Changing a minibinder against a Bacillaceae DinB-like protein

The target was a DinB-like domain-containing protein from Bacillaceae.

Target sequence: MQERPSTTEYPAYFQDYMKLVPEGNIVALFKEQERQTSNLLQGLTDEQARFAYDNEKWTIKEVIGHLTDTERIMSYRLLTIARGDVTPLPGFHEDSYVLQAKFTEMTVASLLAQYKAVRASTIALLESLHDQDWVRQGMANGHVTSVRSLAYIMLGHERHHHNVLHDRYFASATYPLNRM

Starting minibinder: SLLKKIEDALKKEAEDLAEQVSALLEKAEKSTSPEEKKRYMAEATALFKQNVIVVDKAMAVKKLQE

Folding the sequences together gives this model.
């Protein structure tokens, strides 16, 4: 079981994500959170999945697409650093990715399929790592970053969006009710 | 134990180096001159190579304790 990263192994703005990740086996947490995300999405109608709680906020479809995009980027950084490549890695502009991707035009089933495929790839990569790989460090988006911190960031980022979905989307007075 | 004290000292050194590298990366990001940006990036990269060595030493000392 991998120990939590020190505060020097990630940018301070990820500290809130680090706090959301419970104690436990990292791979088991990725698997459990996949089930949680899948359960949130499988029951949504297209109307519900197109909901945004305010004019300038993402739809639920865009949140899910963003989760998947972020995991692709973070797992690429994780791979690179685990392999000992010290090339500084760039940041990315999540809003421009969401705008370009047009996630709201995709079905929930398609978004979930991409999410699951990316998660399966992440889990396979993590299971292949040697113990010493987890503590390797690199430079990403202007900060020293470790392999294990990227795993925790992905988990915490997803938990953050679970909280946002529950607190701002599903709890909204304007959230579309099921057609039953 | 002596090995544990050595491991802890190496971890502290690695953390201090990581902070210095991140500070240089921030200076590079904030630089308005392409030449200054390249200098800060070169310094950060050189210092980061020392961080890698120290992290590897800490892990080797940890393995001696297992």
């Amino acid at each position: 079981m991998q120990e939590r990263p020190s505060t020097t192994e990630y940018p301070a703005y990820f500290q809130d994500y680090m706090k959301l990740v419970p104690e436990g086996n990292i791979v088991a947490l990725f698997k459990e959170q996949e089930r949680q995300t899948s359960n949130l999405l499988q029951g949504l109608t297209d109307e519900q999945a197109r909901f945004a709680y305010d004019n300038e906020k993402w739809t639920i479809k865009e949140v899910i697409g963003h989760l998947t995009d972020t995991e692709r980027i973070m797992s690429y950084r994780l791979l690179t650093i685990a392999r000992g490549d010290v090339t500084p890695l760039p940041g990315f502009h999540e809003d421009s990715y969401v705008l370009q991707a047009k996630f709201t035009e995709m079905t929930v089933a398609s978004l979930l399929a991409q999410y699951k495929a990316v998660r399966a790839s992440t889990i396979a990569l993590l299971e292949s790592l040697h113990d010493q790989d987890w503590v390797r460090q690199g430079m990403a988006n202007g900060h020293v970053t470790s392999v294990r911190s990227l795993a925790y960031i992905m988990l915490g980022h997803e938990r953050h969006h679970h909280n946002v979905l529950h607190d701002r989307y599903f709890a909204s007075a304007t959230y579309p009710l099921n057609r039953m | 134990s002596l090995l544990k004290k050595i491991e802890d000292a190496l971890k502290k050194e690695a953390e201090d180096l990581a902070e210095q590298v991140s500070a240089l990366l921030e200076k590079a990001e904030k630089s308005t001159s392409p030449e200054e940006k390249k200098r800060y990036m070169a310094e950060a990269t050189a210092l980061f190579k020392q961080n890698v060595i120290v992290v590897d030493k800490a892990m080797a000392v940890k393995k001696l304790q297992e």

All structures and binding outcomes here were computed, not measured.

Trial 1 was K63F, which seemed in the prediction to hurt binding relative to the starting design, the first reference. The binder's Lys63, on helix 2, had no consistent contact with the target, and with phenylalanine there the binder could not be placed reliably. The contacts did not explain the loss, and the change was dropped.

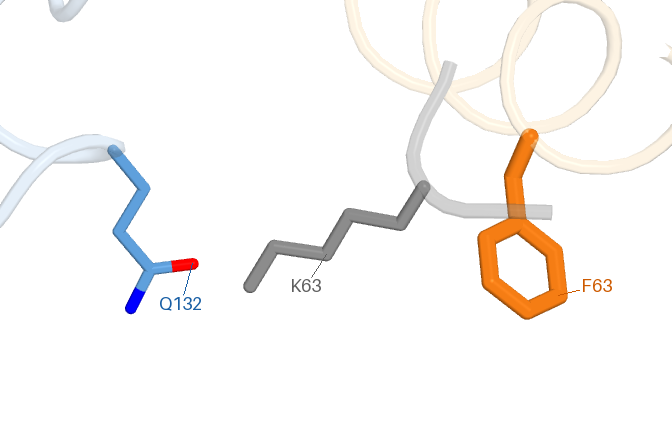
K63F near the target's Gln132, with the old side chain in gray, the new one in orange and the target in blue. Throughout, dashed lines are the polar contacts of just the one model drawn; a bond that most other predictions lack is treated as absent in the text.

The thing to know about S22Q/L25M/F48Y, trial 2, is that it greatly weakened the predicted interaction. On binder helix 1, Ser22 had hydrogen-bonded to the backbone of the target's Val144, and Leu25 had rested against the target's Met139, Gly142 and His143. On helix 2, Phe48 had covered the target's Val86, Gln137, Gly138, Met139 and Val144. No dependable binding arrangement remained. Three longer side chains may have crowded this patch, though none could be blamed individually.

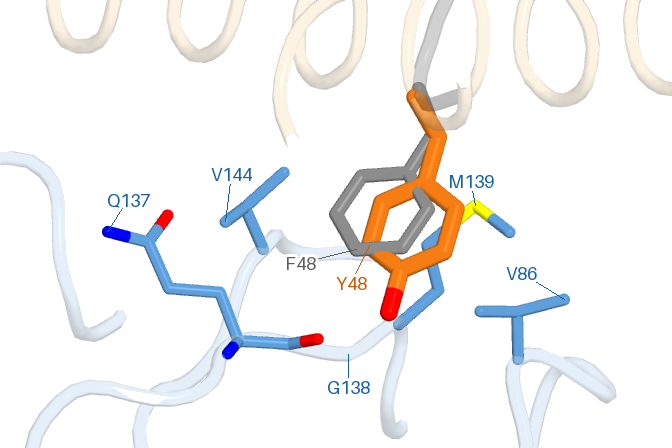
F48Y laid onto the reference pose, with the target's Val86, Gln137, Met139 and Val144.

With E15Y/L25K/N51Y in trial 3, computed binding came out far weaker than for the reference. The binder's Glu15 had leaned on the target's Thr8, and its Asn51 had grazed the target's Gln137. The variant had no clear placement. Putting a charge where leucine had met the target's Met139 was a plausible cost, but either tyrosine could also have contributed.

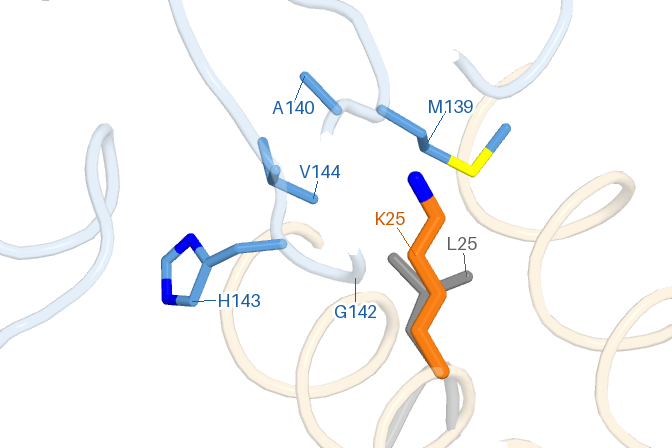
L25K overlaid on the reference pose beside the target's Met139, Gly142 and His143.

According to the prediction, S22W in trial 4 made the binder much worse at holding the target. Serine had sat against the target's His143 while bonding to the Val144 backbone, and tryptophan left the docking uncertain. A site so close to the target's main chain probably had too little room for an indole ring.

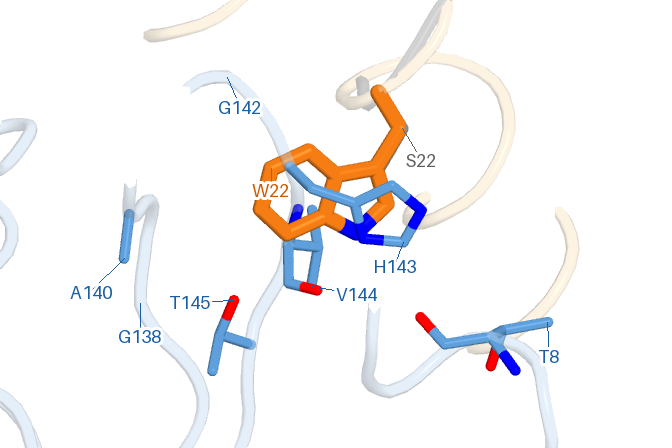
S22W superposed on the reference pose, with target residues including Thr8, His143 and Val144.

Trial 5, F48E, appeared to hurt modelled binding. The ring had lain against the target's nonpolar Val86, Met139 and Val144, whereas glutamate gave no trustworthy complex. Burying a carboxylate there would likely cost it its surrounding water without supplying an opposite charge.

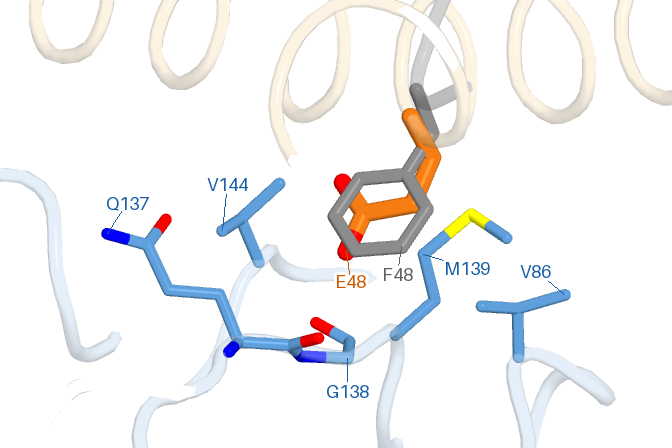
F48E laid onto the reference pose among the target's Val86, Gln137, Met139 and Val144.

The thing to know about F48A, trial 6, is that it greatly strengthened the predicted interaction. Alanine kept only the contacts with the target's Val86 and Met139. Elsewhere on helix 2, however, Lys49 gained contact with the target's Val86, and Asp56 formed a salt bridge with the target's Arg136. On helix 1, Ala18, Glu19 and Ser22 lost their contacts with the target's Val144, Thr8 and His143, respectively. Despite touching so much, the ring may have propped helix 2 away from a better fit, which a small nonpolar residue allowed. This design became the reference.

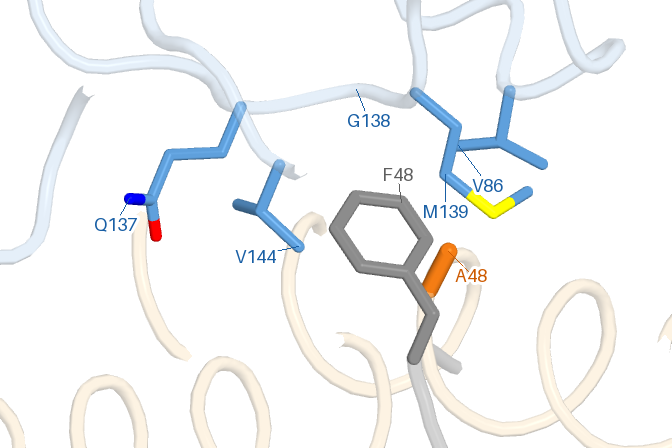
F48A with the target's Val86, Gln137, Gly138, Met139 and Val144.

With V21F/S22E/L25K in trial 7, predicted binding fell far below that of the new reference. The binder's Val21 had nestled against the target's Met139 and Val144, one helical turn from Leu25, while its Ser22 only brushed the target. The variant could not be positioned with any certainty. Extra bulk and two charges probably suited this close, largely nonpolar contact poorly, but their effects were not separated.

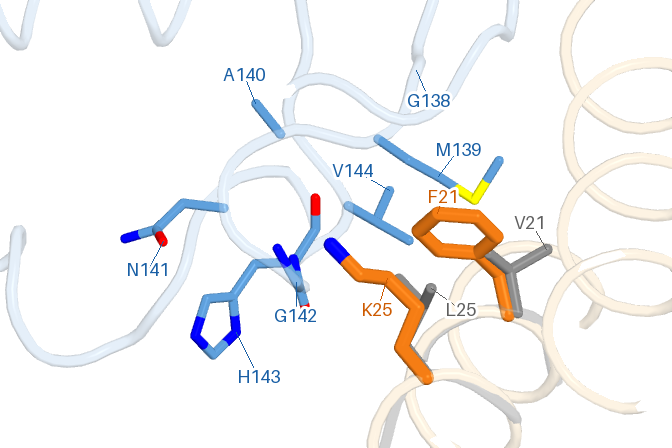
L25K and V21F overlaid on the reference pose along the target's Gly138 to Val144.

According to the prediction, T45V in trial 8 made the binder no better or worse at holding the target. Thr45, on helix 2, had lightly touched the target's Val86, Pro88 and Met139, and valine sat more firmly against the latter two. Trading a hydroxyl for a methyl suited those nonpolar neighbours but brought no clear benefit, so the reference kept threonine.

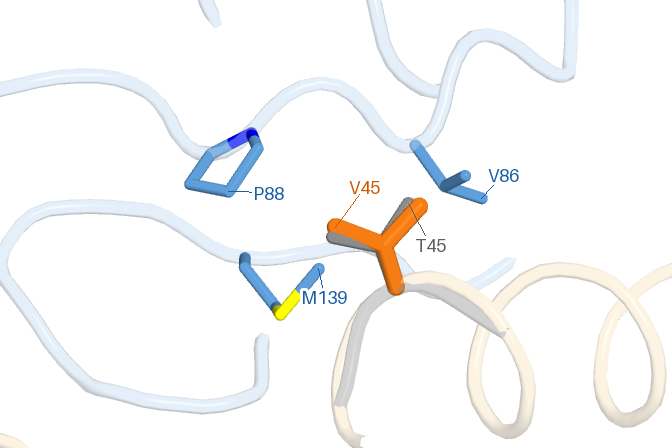
T45V beside the target's Val86, Pro88 and Met139.

Trial 9, L25Q, seemed to hurt computed binding badly. Leucine's fit against the target's Met139, Gly142 and His143 gave way to an ill-defined complex. Glutamine is roughly as large but polar, so this lone change suggested that the site needed a hydrophobic side chain.

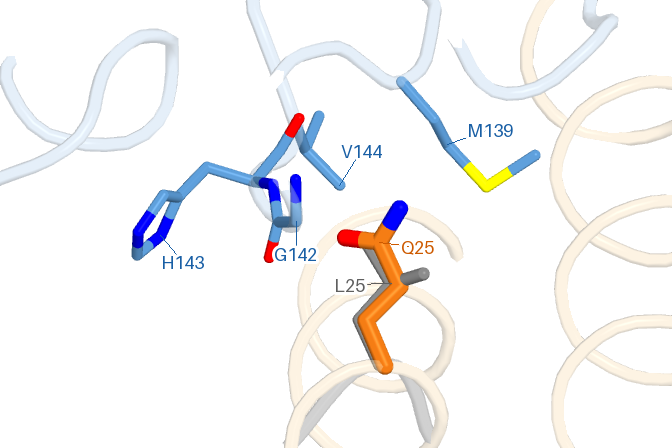
L25Q superposed on the reference pose at the target's Met139, Gly142, His143 and Val144.

The thing to know about I53A, trial 10, is that it strengthened the modelled interaction. Neither side chain at this helix 2 position made lasting contact with the target, and the binder's Lys49 lost its firm contact with the target's Val86, so the contacts offered no explanation. The reference now carried F48A/I53A.

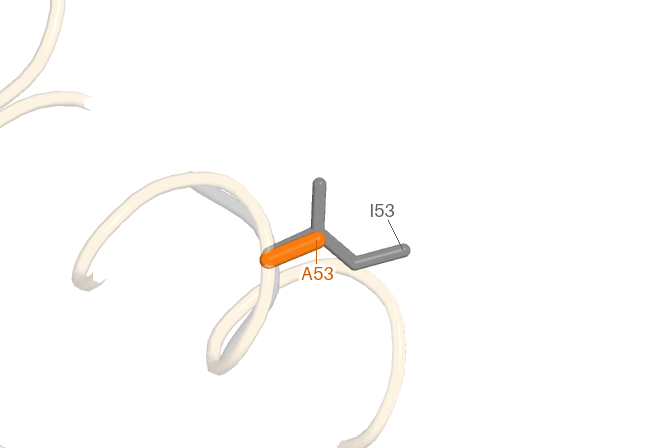
I53A, with no target residue close enough to be drawn.

With A48K in trial 11, predicted binding came out far weaker than for the reference. Alanine had tucked against the target's Val86 and Met139, and lysine left no credible docking. Being both long and charged, it probably combined the drawbacks of phenylalanine and glutamate at this position.

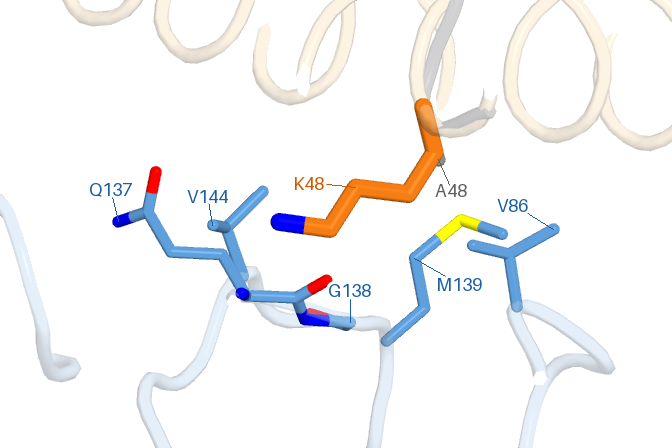
A48K laid onto the reference pose, with the target's Val86, Gln137, Met139 and Val144.

According to the prediction, K49I in trial 12 made the binder much worse at holding the target. In this reference the binder's Lys49 only skimmed the target's Val86, yet isoleucine made the whole placement unreliable. So light a contact did not account for a loss that large, and a more hydrophobic partner for valine brought no automatic reward.

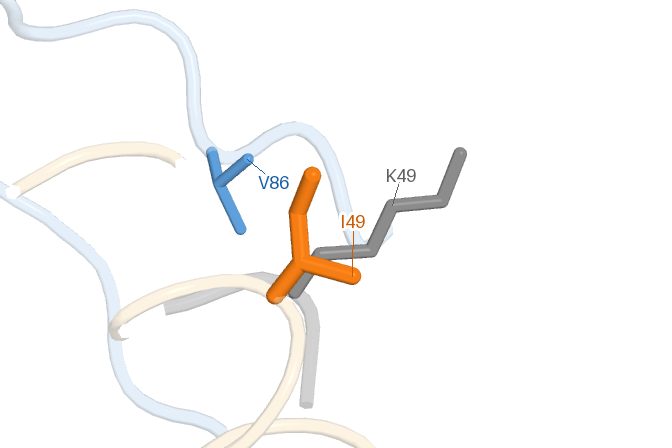
K49I next to the target's Val86.

Trial 13 repeated T45V, now on the F48A/I53A reference, and it seemed not to matter for predicted binding. Valine again turned threonine's glancing contacts into closer ones with the target's Pro88 and Met139. The binder's Lys49 regained the target's Val86, while its Ala48 lost the target's Met139. These shifts may have offset each other, and the change was not kept.

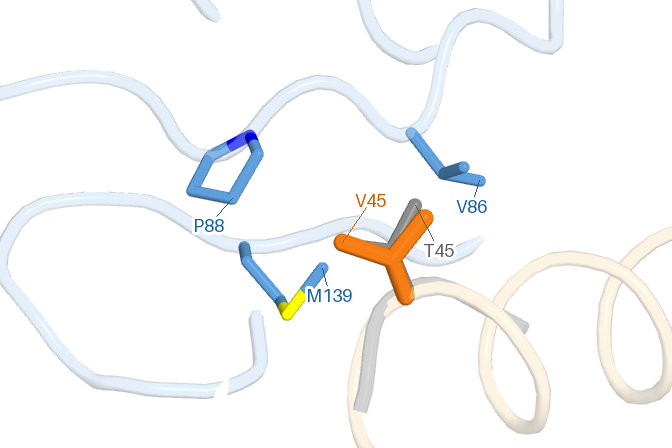
T45V with the target's Val86, Pro88 and Met139.

The thing to know about E19K/S22N/T45V, trial 14, is that it strengthened the computed interaction. The binder's Lys19 reached the target's Thr8, where glutamate had made no stable contact. Where serine had only grazed the target's Val144, Asn22 lay against both His143 and Val144 and hydrogen-bonded to the latter's backbone. Val45 again met the target's Pro88 and Met139, and Lys49 regained the target's Val86, although the binder's Asn51 lost a hydrogen bond to the target's Gln137.

Asparagine reaches slightly farther than serine, which may have helped it find the backbone. Since T45V alone had been neutral, the gain presumably involved one or both helix 1 changes, possibly together with the valine. All three entered the reference.

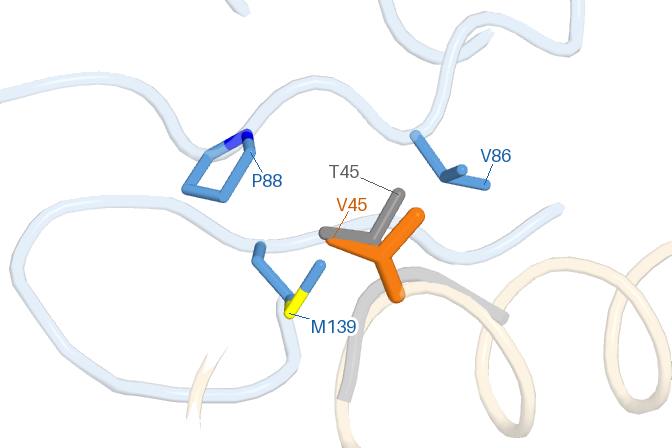
The T45V part of the change, facing the target's Val86, Pro88 and Met139.

With L25I/M41H/K49R in trial 15, modelled binding came out far weaker than for that reference. All three binder positions had touched the target: Leu25 at Met139, Gly142 and His143, Met41 at Pro88, and Lys49 at Val86. No convincing complex emerged. Isoleucine branches closer to the backbone, histidine is more polar and rigid than methionine, and arginine has a broader tip than lysine, so any of them might have spoiled the fit.

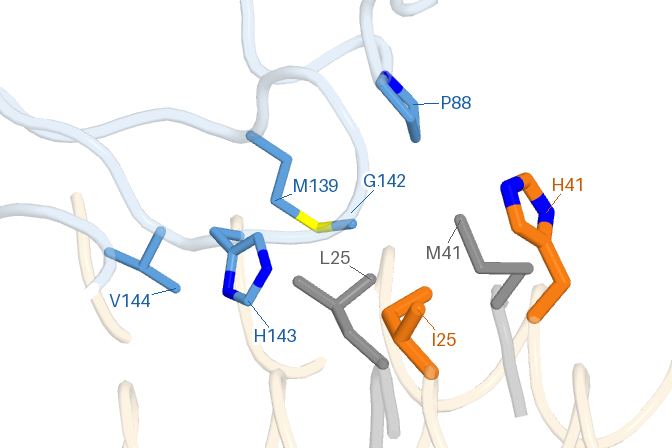
L25I and M41H with the target's Pro88, Met139, Gly142, His143 and Val144.

According to the prediction, A53I in trial 16 left the binder about as good at holding the target as before. Position 53 again had no persistent target contact with either residue. That this reversal cost nothing evident suggested that alanine's earlier advantage depended on the surrounding sequence or was not robust. The reference kept alanine.

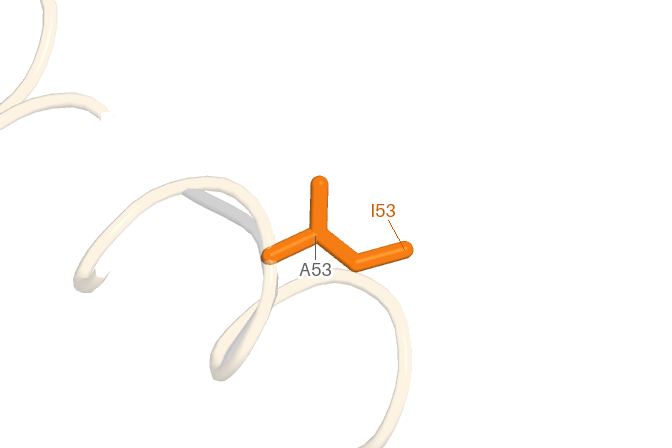
A53I, with no target residue near enough to show.

Trial 17, E15Y, appeared to hurt predicted binding severely. The binder's Glu15 had made only faint contact with the target's Ser6 and Thr8, and tyrosine left the binding geometry in doubt. A large ring may have fitted poorly by these small polar residues, or the charge may have mattered, but the contacts did not settle it. The result also hinted that E15Y could have contributed to the loss in trial 3.

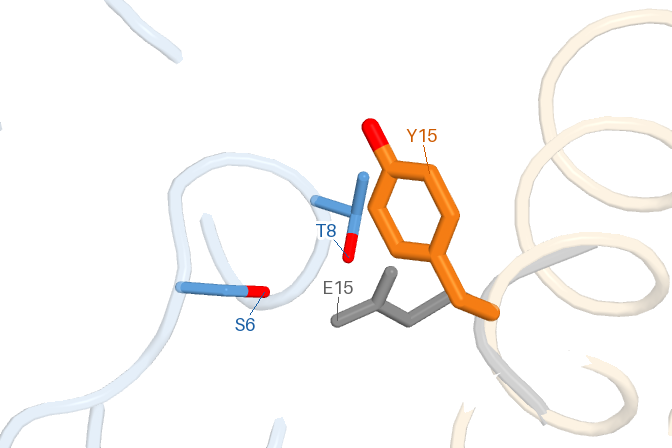
E15Y overlaid on the reference pose near the target's Ser6 and Thr8.

The best design overall came from trial 14 and carried E19K/S22N/T45V/F48A/I53A. It was predicted to bind far better than the start, with a confidently modelled interface.

Final minibinder: SLLKKIEDALKKEAEDLAKQVNALLEKAEKSTSPEEKKRYMAEAVALAKQNVAVVDKAMAVKKLQE

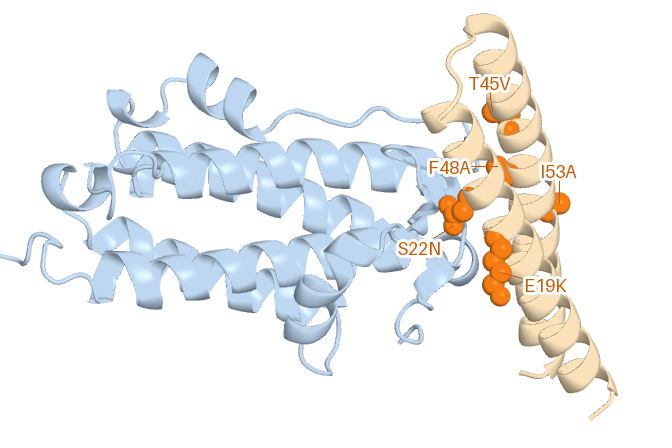
The whole final complex, with the target in pale blue, the binder in pale orange and side chains that differ from the start as orange spheres.

The predictions favored a binder that surrounded the target's Met139 with small or medium nonpolar side chains: Val21 and Leu25 from helix 1, and Ala48 from helix 2, with threonine or valine serving about equally at 45. Shrinking position 48 to alanine gave the largest predicted gain. Binder position 22 appeared to suit a short polar residue able to hydrogen-bond to the target's Val144 backbone, with the binder's Ala18 also on Val144 and its Lys19 on the target's Thr8. Helix 2 carried the rest, pairing its Met41 with the target's Pro88, Lys49 with Val86, Asn51 with Gln137, acidic Asp56 with Arg136, and nonpolar Val55 and Met59 with Val135.

The predictions disfavored bulk or charge at binder position 48, a polar replacement for Leu25, large aromatics at 15 and 22, isoleucine at 49 and phenylalanine at 63. In the middle of the interface, they favored compact side chains that appeared to leave both helices room to sit against the target.